The surface this nanobody covers is a patch of β-strands and adjoining loops on a cupin type-2 domain-containing protein from the Dothideomycetes fungi. The effects described here, structures and outcomes alike, are predictions from a model and have not been checked by experiment.

Target sequence: MSAATTDPSKQGVVRTILNRLPIPALPGWESRTVLLDYPPSTTAPPHTHPVSGVNYIIHGHVISQWENGEEEVYGPGEVFLDHAEKVHTVVRNPSETERLLVVVNYVIPVGVANVNFPE

Starting nanobody: QVQLQESGGGLVQAGGSLRLSCAASERSFSILSYGWFRQGPGKEREFAAAIIWEIGYTYYADSVKGRFTISRDNDKNTVYLQMNSLKPDDTAVYYCAASKGAYSSLFKNLDFWNYWGQGTQVTVSS

The two are predicted to dock like this:
Amino acid sequence: MSAATTDPSKQGVVRTILNRLPIPALPGWESRTVLLDYPPSTTAPPHTHPVSGVNYIIHGHVISQWENGEEEVYGPGEVFLDHAEKVHTVVRNPSETERLLVVVNYVIPVGVANVNFPE
Amino acid sequence: QVQLQESGGGLVQAGGSLRLSCAASERSFSILSYGWFRQGPGKEREFAAAIIWEIGYTYYADSVKGRFTISRDNDKNTVYLQMNSLKPDDTAVYYCAASKGAYSSLFKNLDFWNYWGQGTQVTVSS
């Protein structure tokens, strides 16, 4: 097997699960916290999420667009939401020099992937 | 804490150009965005242009798009507004503003902007 050969449009964003916490009142569900690391100039491929998520920007800026919506920019200390089952058509780090670091939390069924790529 | 000082206003004939400057008293990492607003005679203060300092992202009101250009100079802690093809309707007091946020959907909202300059008069004669 060759070294981690993935579609370049799907590479560059490093996802690290920071925590998974069972929710006693919701058996089969968990709170999942993920660190997202977008190197300079990185664009995530279009994707969907099965559940909504709350994103907090630790460092850098994100350019985000959902389906037919307006392009929006968020910076450090700001929050943007992932919308369940809508297409996140643009998610990119516009900086050529700085990383974009985001922490996101989902309440999500155990074992369900938090992103789906329609291609 | 940050103080903003506009300069470069004046009288100009229609079709002319003018460049406004906004000097910030200090570089503050808590300031993420700068903008220009204007208030014409008998009108409310309205958004003209904004820039997100770190990334150079710019946004313009429809009424000035294509004629005005916002830019910045890191070394001088200064934001500029280059105004071309000026019209009598551009006559206004122009205000520099600064914000601790970068959320571009709020640029037109006056409450988004935490700090304001004293303004500089631009008069465009017909």

Residues are numbered sequentially along each chain, not by an antibody scheme. The patch takes in the target's His61, Ile63 and Pro94, along with the stretch from Glu70 to Glu78. The nanobody meets it mainly through its CDR2 and CDR3 loops. Each mutant is made from, and compared with, the current lead, which is at first the starting design.

What does Tyr57→Phe do in the nanobody's CDR2? Predicted binding is weaker, and the change is dropped. Tyr57 rests against the target's Ile63 and Val73 and hydrogen-bonds to its Glu71. Phenylalanine keeps the ring but lacks the hydroxyl, which may account for the loss, although the mutant's placement is too uncertain to confirm this.

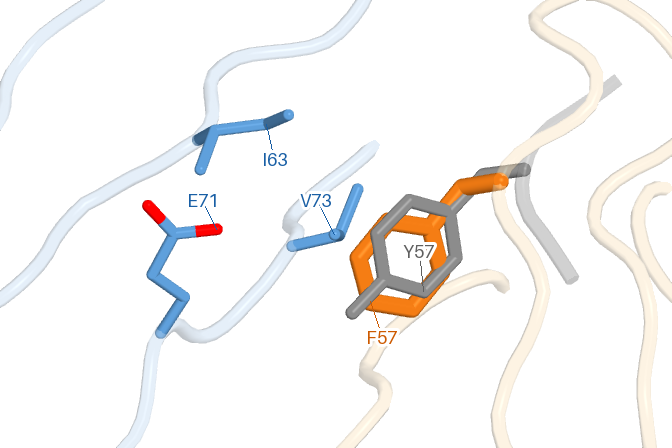
Tyr57→Phe beside the target's Ile63, Glu71 and Val73, with the old side chain gray, the new one orange and target residues blue, as in all the close-ups. Here and below, any dashes link polar atoms that lie close in one sampled model; the discussion ignores those that don't recur across predictions.

How does Ile52→Val, also in CDR2, fare? Predicted affinity increases, and this mutant becomes the current lead. Ile52 sits against the target's Val73, whereas the shorter valine only grazes Val73 and His61. The contacts do not explain the gain, though a smaller side chain might let its neighbours settle more comfortably.

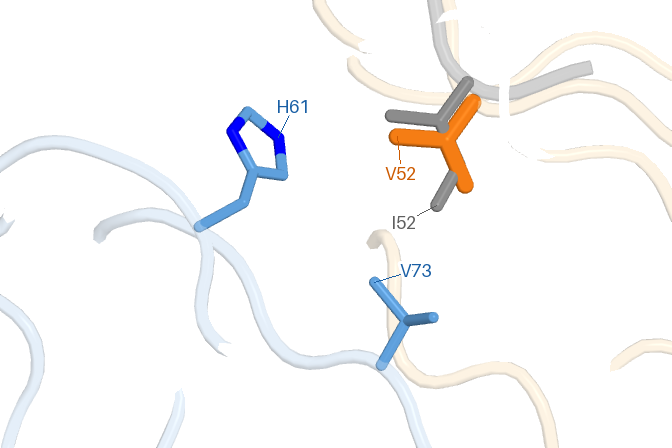
Ile52→Val with the target's His61 and Val73.

What follows from Tyr103→Lys in CDR3? The change is predicted to improve binding and is carried forward. Tyr103 lies against the target's Glu72 and Tyr74, hydrogen-bonds to Glu72, and bonds through its backbone to Glu78. Lysine keeps the Tyr74 contact and the backbone bond but gives up Glu72, as does the nanobody's Ser105. A flexible, positively charged chain may suit these acidic surroundings well enough to compensate, although no salt bridge appears.

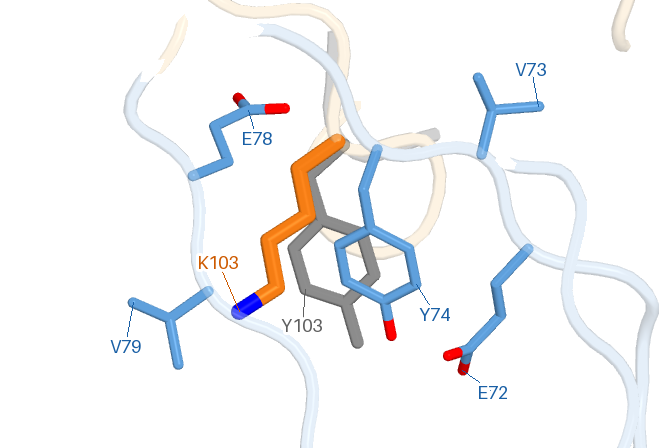
Tyr103→Lys among the target's Glu72, Val73, Tyr74, Glu78 and Val79.

What happens when Leu32→Ile, Glu54→Asp, Tyr59→Ile and Ser104→Pro are made together? The result is a large predicted loss, and none is kept. In the current lead, Leu32 of CDR1 brushes the target's Pro76, while in CDR2 Glu54 leans on its His61 and Tyr59 hydrogen-bonds to its Glu70. Ser104 of CDR3 pairs backbone to backbone with the target's Val73. Proline, lacking an amide hydrogen, could disrupt that pairing, but the mutant has no reliable bound structure and no single change can be blamed.

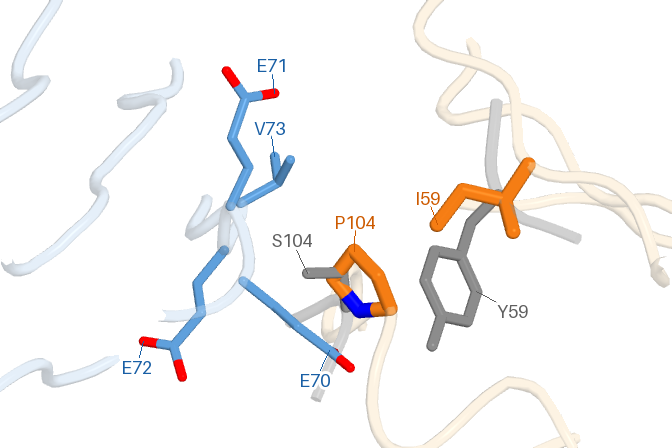
Ser104→Pro and Tyr59→Ile with the target's Glu70, Glu71, Glu72 and Val73.

What is the effect of Ala102→Tyr in CDR3? Predicted binding is much weaker, so alanine stays. The backbone of Ala102 hydrogen-bonds to the target's Glu78, which holds this part of the loop close to the surface. The model cannot place the mutant with confidence, plausibly because there is little room here for an aromatic ring.

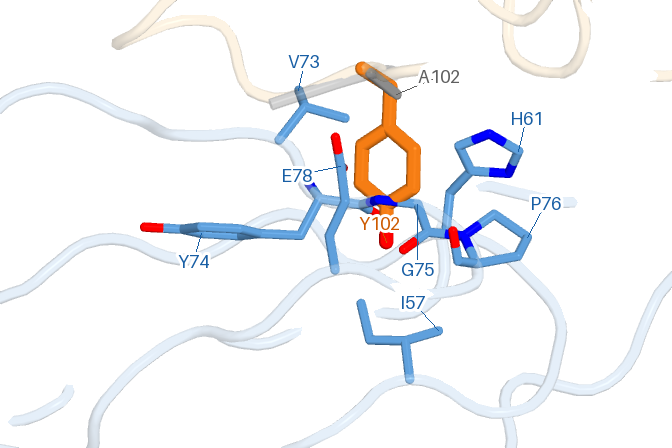
Ala102→Tyr, laid onto the earlier design's pose, with the target's Ile57, His61, Val73, Tyr74, Gly75, Pro76 and Glu78.

How does Lys103→Leu compare with the current lead? Predicted affinity decreases, and lysine is retained. Leucine preserves both the contact with the target's Tyr74 and the backbone bond to its Glu78, and the nanobody's Ser105 even comes to rest against the target's Glu72. With no contact lost, the cause may be the missing positive charge or a poorer fit of the shorter, branched side chain.

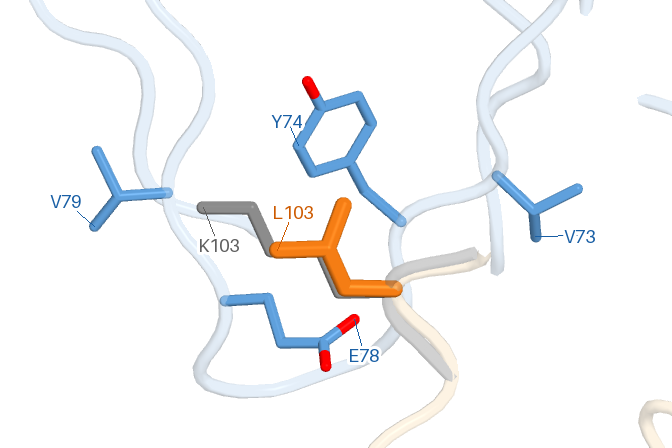
Lys103→Leu with the target's Val73, Tyr74, Glu78 and Val79.

What comes of Tyr59→Phe in CDR2? Predicted binding is essentially unchanged, and the current lead stands. Losing the hydroxyl removes a hydrogen bond to the target's Glu70, while the ring now touches its Val73. Either the nonpolar contact offsets the polar one, or neither contributes much.

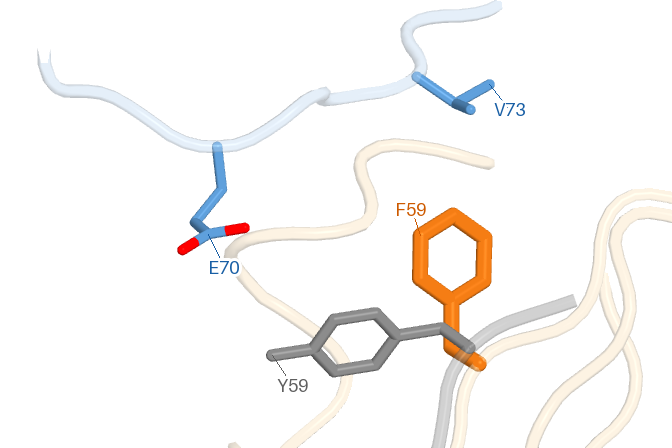
Tyr59→Phe with the target's Glu70 and Val73.

What does Tyr57→Asn do? It is predicted to impair binding severely and is discarded. In the current lead, the tyrosine ring covers the target's Ile63 and Val73, with no steady bond to Glu71. Asparagine is small and polar, so it probably leaves these hydrophobic side chains uncovered, and no dependable binding geometry emerges.

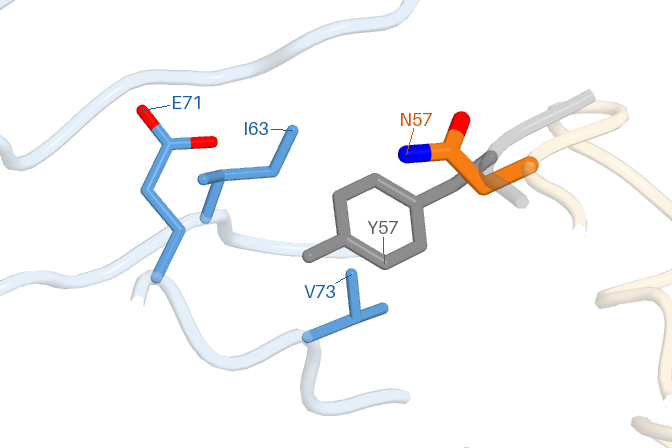
Tyr57→Asn with the target's Ile63, Glu71 and Val73.

And Tyr57→Gln? Predicted affinity falls sharply, so tyrosine remains. Glutamine reaches farther than asparagine and can also form hydrogen bonds, but it offers no broad nonpolar face to the target's Ile63 and Val73. The mutant's position is again unresolved, and the result suggests that a polar tip cannot stand in for the ring.

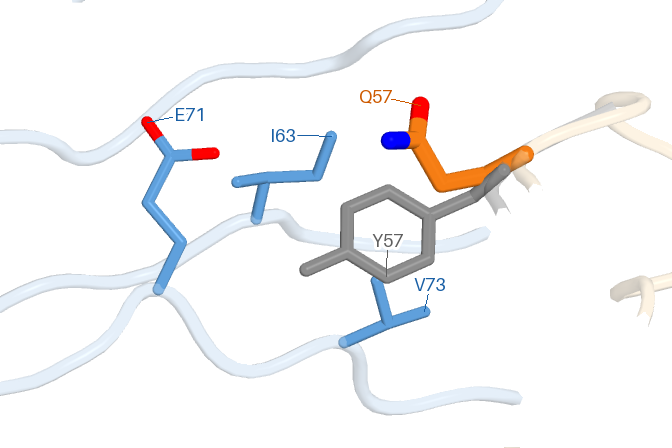
Tyr57→Gln with the target's Ile63, Glu71 and Val73.

How does Tyr57→Arg turn out? This is a large predicted loss, and the mutant is set aside. Arginine could in principle pair with the target's Glu71, but the model finds no convincing complex. A flexible, charged chain seems a poor replacement for a rigid ring over the target's Ile63 and Val73.

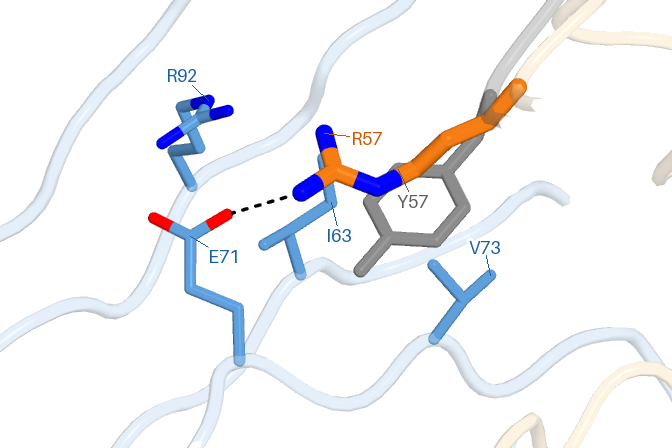
Tyr57→Arg with the target's Ile63, Glu71, Val73 and Arg92.

What about Tyr57→Asp? Predicted binding is far weaker, and the current lead is unchanged. Aspartate removes the ring from the target's Ile63 and Val73 and would bring a negative charge near its Glu71. The mutant cannot be placed reliably. Since neutral and positive replacements also do badly, the missing ring is the likelier common cause.

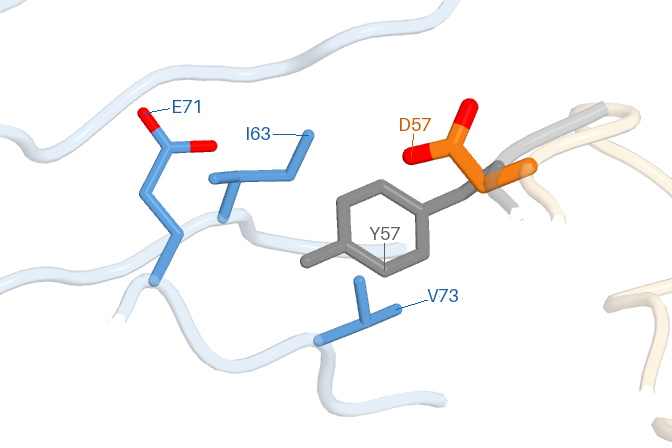
Tyr57→Asp with the target's Ile63, Glu71 and Val73.

What is the outcome of Gly101→Arg in CDR3? It brings a predicted gain and joins the current lead. Glycine, having no side chain, makes only glancing contact with the target's Glu78. Arginine forms a salt bridge with that glutamate, which probably strengthens an attachment already made by the backbone of the nanobody's residues 102 and 103.

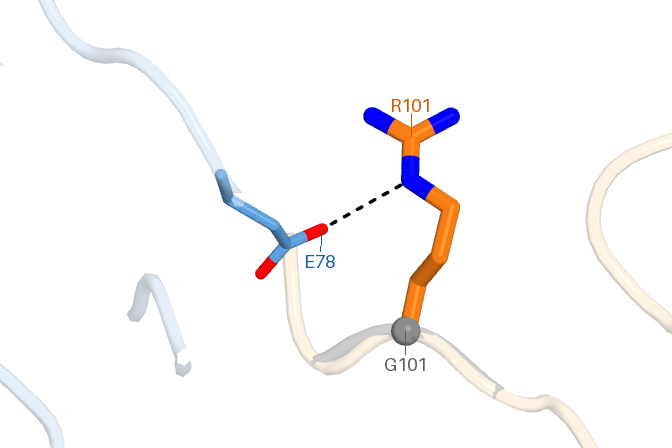
Gly101→Arg with the target's Glu78.

How does Ile55→Leu in CDR2 affect the design? Predicted affinity decreases steeply, and isoleucine is kept. Both side chains lie against the target's His61 and Pro94, so the differences show up elsewhere. The nanobody's Tyr57 loses contact with the target's Val73, and its Ser104 loses its hydrogen bonds to the Val73 backbone. In return, Leu32 reaches the target's Gly75 and Ser105 bonds to its Glu72. Moving the side chain's branch point appears to shift how the whole nanobody sits.

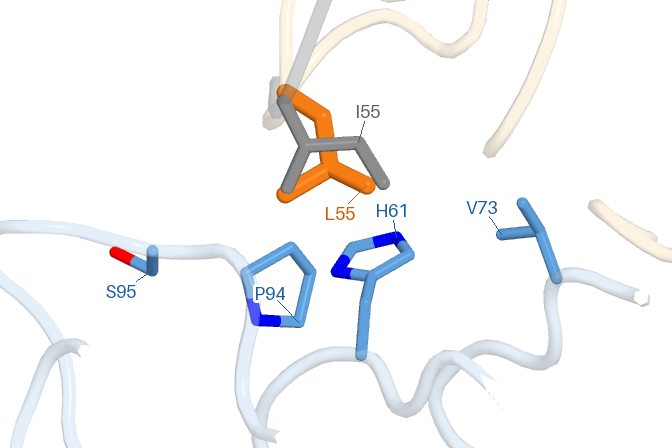
Ile55→Leu with the target's His61, Val73, Pro94 and Ser95.

What happens when Phe29→Ser, Lys103→Met, Ser104→Arg and Asn109→Arg are combined? Predicted binding is stronger, and all four pass into the current lead. In CDR3, Met103 keeps the contact with the target's Tyr74 and the backbone bond to its Glu78, and also lies against its Glu72. Arg104 gives up serine's bonds to the target's Val73. Instead it forms a salt bridge with Glu70, a hydrogen bond to the backbone of Glu71, and another from its own backbone to Glu72.

Elsewhere, the nanobody's Ser105 gains hydrogen bonds to the target's Glu72, and Leu32 meets its Gly75. Positions 29 in CDR1 and 109 in CDR3 have no lasting contact with the target before or after. The new bonds along the acidic stretch are a plausible source of the gain, but the credit belongs to the set as a whole.

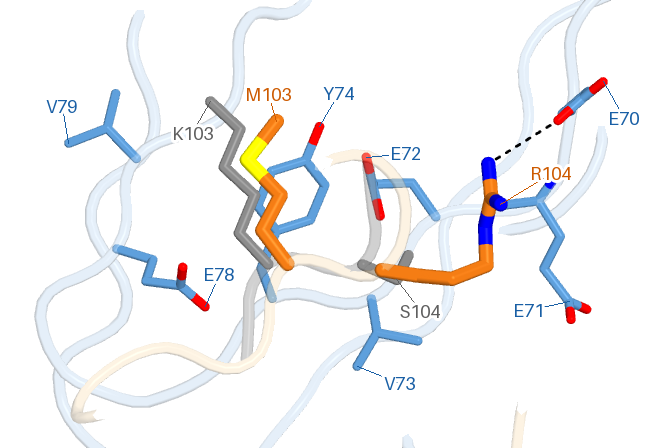
Ser104→Arg and Lys103→Met with the target's Glu70, Glu71, Glu72, Val73, Tyr74, Glu78 and Val79.

What does Arg101→Asp do? The change is predicted to impair binding greatly and is not adopted. Arg101 lies along the target's Glu78 and forms a salt bridge with it. Aspartate would turn that attraction into repulsion, and the mutant has no trustworthy bound arrangement. Together with the earlier comparison to glycine, this points to a preference for positive charge here.

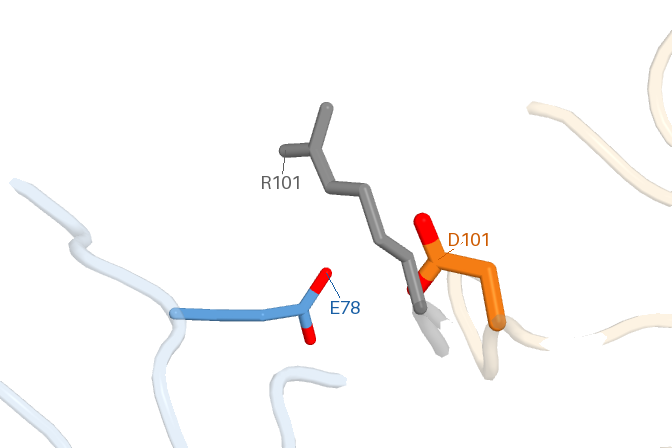
Arg101→Asp with the target's Glu78.

How do Leu32→Ser, Ile55→Leu, Tyr57→Arg and Ser105→Val fare together? Predicted affinity drops markedly, and all are dropped. In the current lead, Leu32 covers the target's Gly75 and Pro76, Ile55 meets its His61 and Pro94, and Tyr57 spans its Ile63 and Val73 while bonding to Glu71. Ser105 bonds to the target's Glu72, partly through a hydroxyl that valine lacks. The mutant's placement is uncertain. Because the changes at 55 and 57 each caused a large predicted loss alone, little can be learned about the other two.

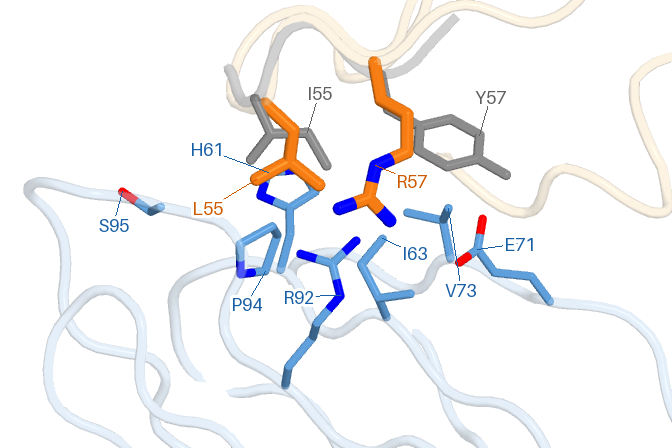
Ile55→Leu and Tyr57→Arg, laid onto the earlier design's pose, with the target's His61, Ile63, Glu71, Val73, Arg92, Pro94 and Ser95.

What follows from Ile55→Val? Predicted binding is weaker, so isoleucine stays. Valine still touches the target's His61 and Pro94, and the contacts alone do not explain the loss. It branches at the same carbon as isoleucine but is shorter, so it may fill the space less fully. That would fit its smaller penalty than leucine's, although the two are made from different leads.

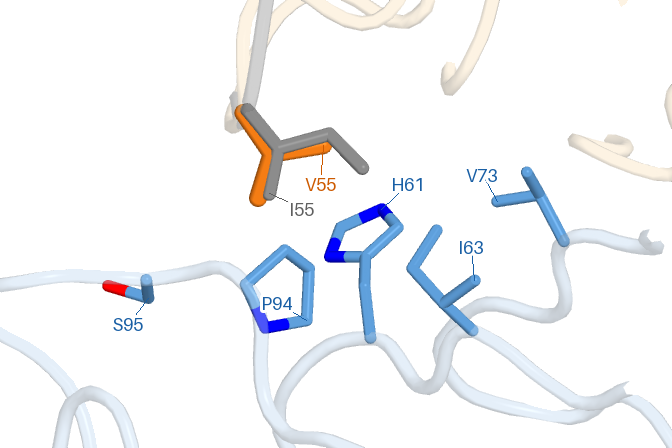
Ile55→Val with the target's His61, Ile63, Val73, Pro94 and Ser95.

What is the effect of Ala102→Ile? A large predicted loss results, and alanine is retained. Isoleucine keeps the backbone bond to the target's Glu78 and adds contacts with its Val73 and Tyr74, while Arg104 comes against its Glu71. However, the nanobody's Leu32 leaves the target's Gly75 and Pro76, and Ile55 leaves its Pro94. As with tyrosine, the extra bulk probably does not fit, and here it seems to lever the other loops away.

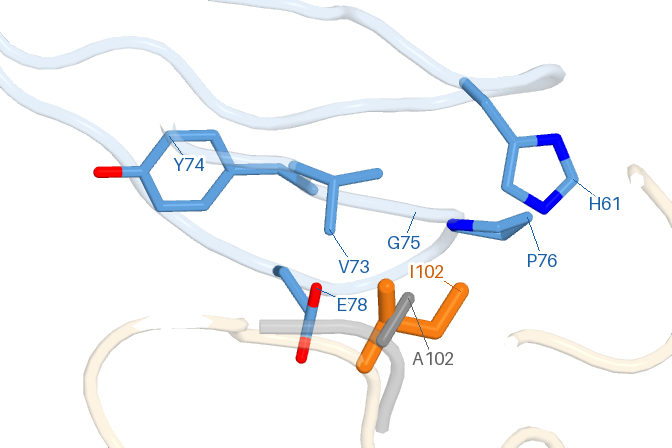
Ala102→Ile with the target's His61, Val73, Tyr74, Gly75, Pro76 and Glu78.

The best design overall carries Phe29→Ser, Ile52→Val, Gly101→Arg, Tyr103→Met, Ser104→Arg and Asn109→Arg relative to the start. Its predicted binding is much stronger, and its interface is modelled with confidence.

Final nanobody: QVQLQESGGGLVQAGGSLRLSCAASERSSSILSYGWFRQGPGKEREFAAAIVWEIGYTYYADSVKGRFTISRDNDKNTVYLQMNSLKPDDTAVYYCAASKRAMRSLFKRLDFWNYWGQGTQVTVSS

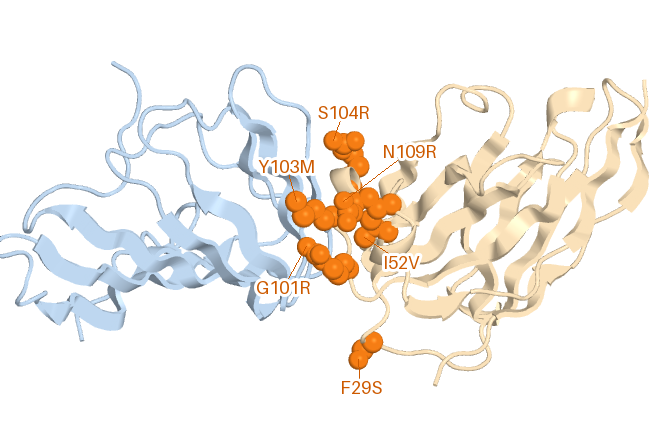
The whole final complex, with the target pale blue, the nanobody pale orange and the side chains that differ from the start as orange spheres.

Against this target, the predictions favor a binder whose CDR2 closely fits the nonpolar residues while its CDR3 answers the glutamates. In CDR2, that means tyrosine at 57, with both ring and hydroxyl, over the target's Ile63 and Val73 and beside its Glu71. It also means isoleucine at 55, against the target's His61 and Pro94. Valine is preferred to isoleucine at 52, and 59 accepts tyrosine or phenylalanine. The nanobody's Glu54 touches the target's His61 but lies near the like charge of its Glu98, a possible strain that remains unresolved.

In CDR3, the predictions favor arginine at 101 for the target's Glu78, a small alanine at 102, and a long, unbranched side chain at 103 against the target's Tyr74. Arg104 and Ser105 engage the target from Glu70 to Glu72, and Leu32 of CDR1 covers its Gly75 and Pro76, though none of these three is tested alone, nor is methionine at 103. The changes to avoid are negative charge at 101, bulk at 102, and replacement of Tyr57 or Ile55, where even close chemical relatives weaken predicted binding.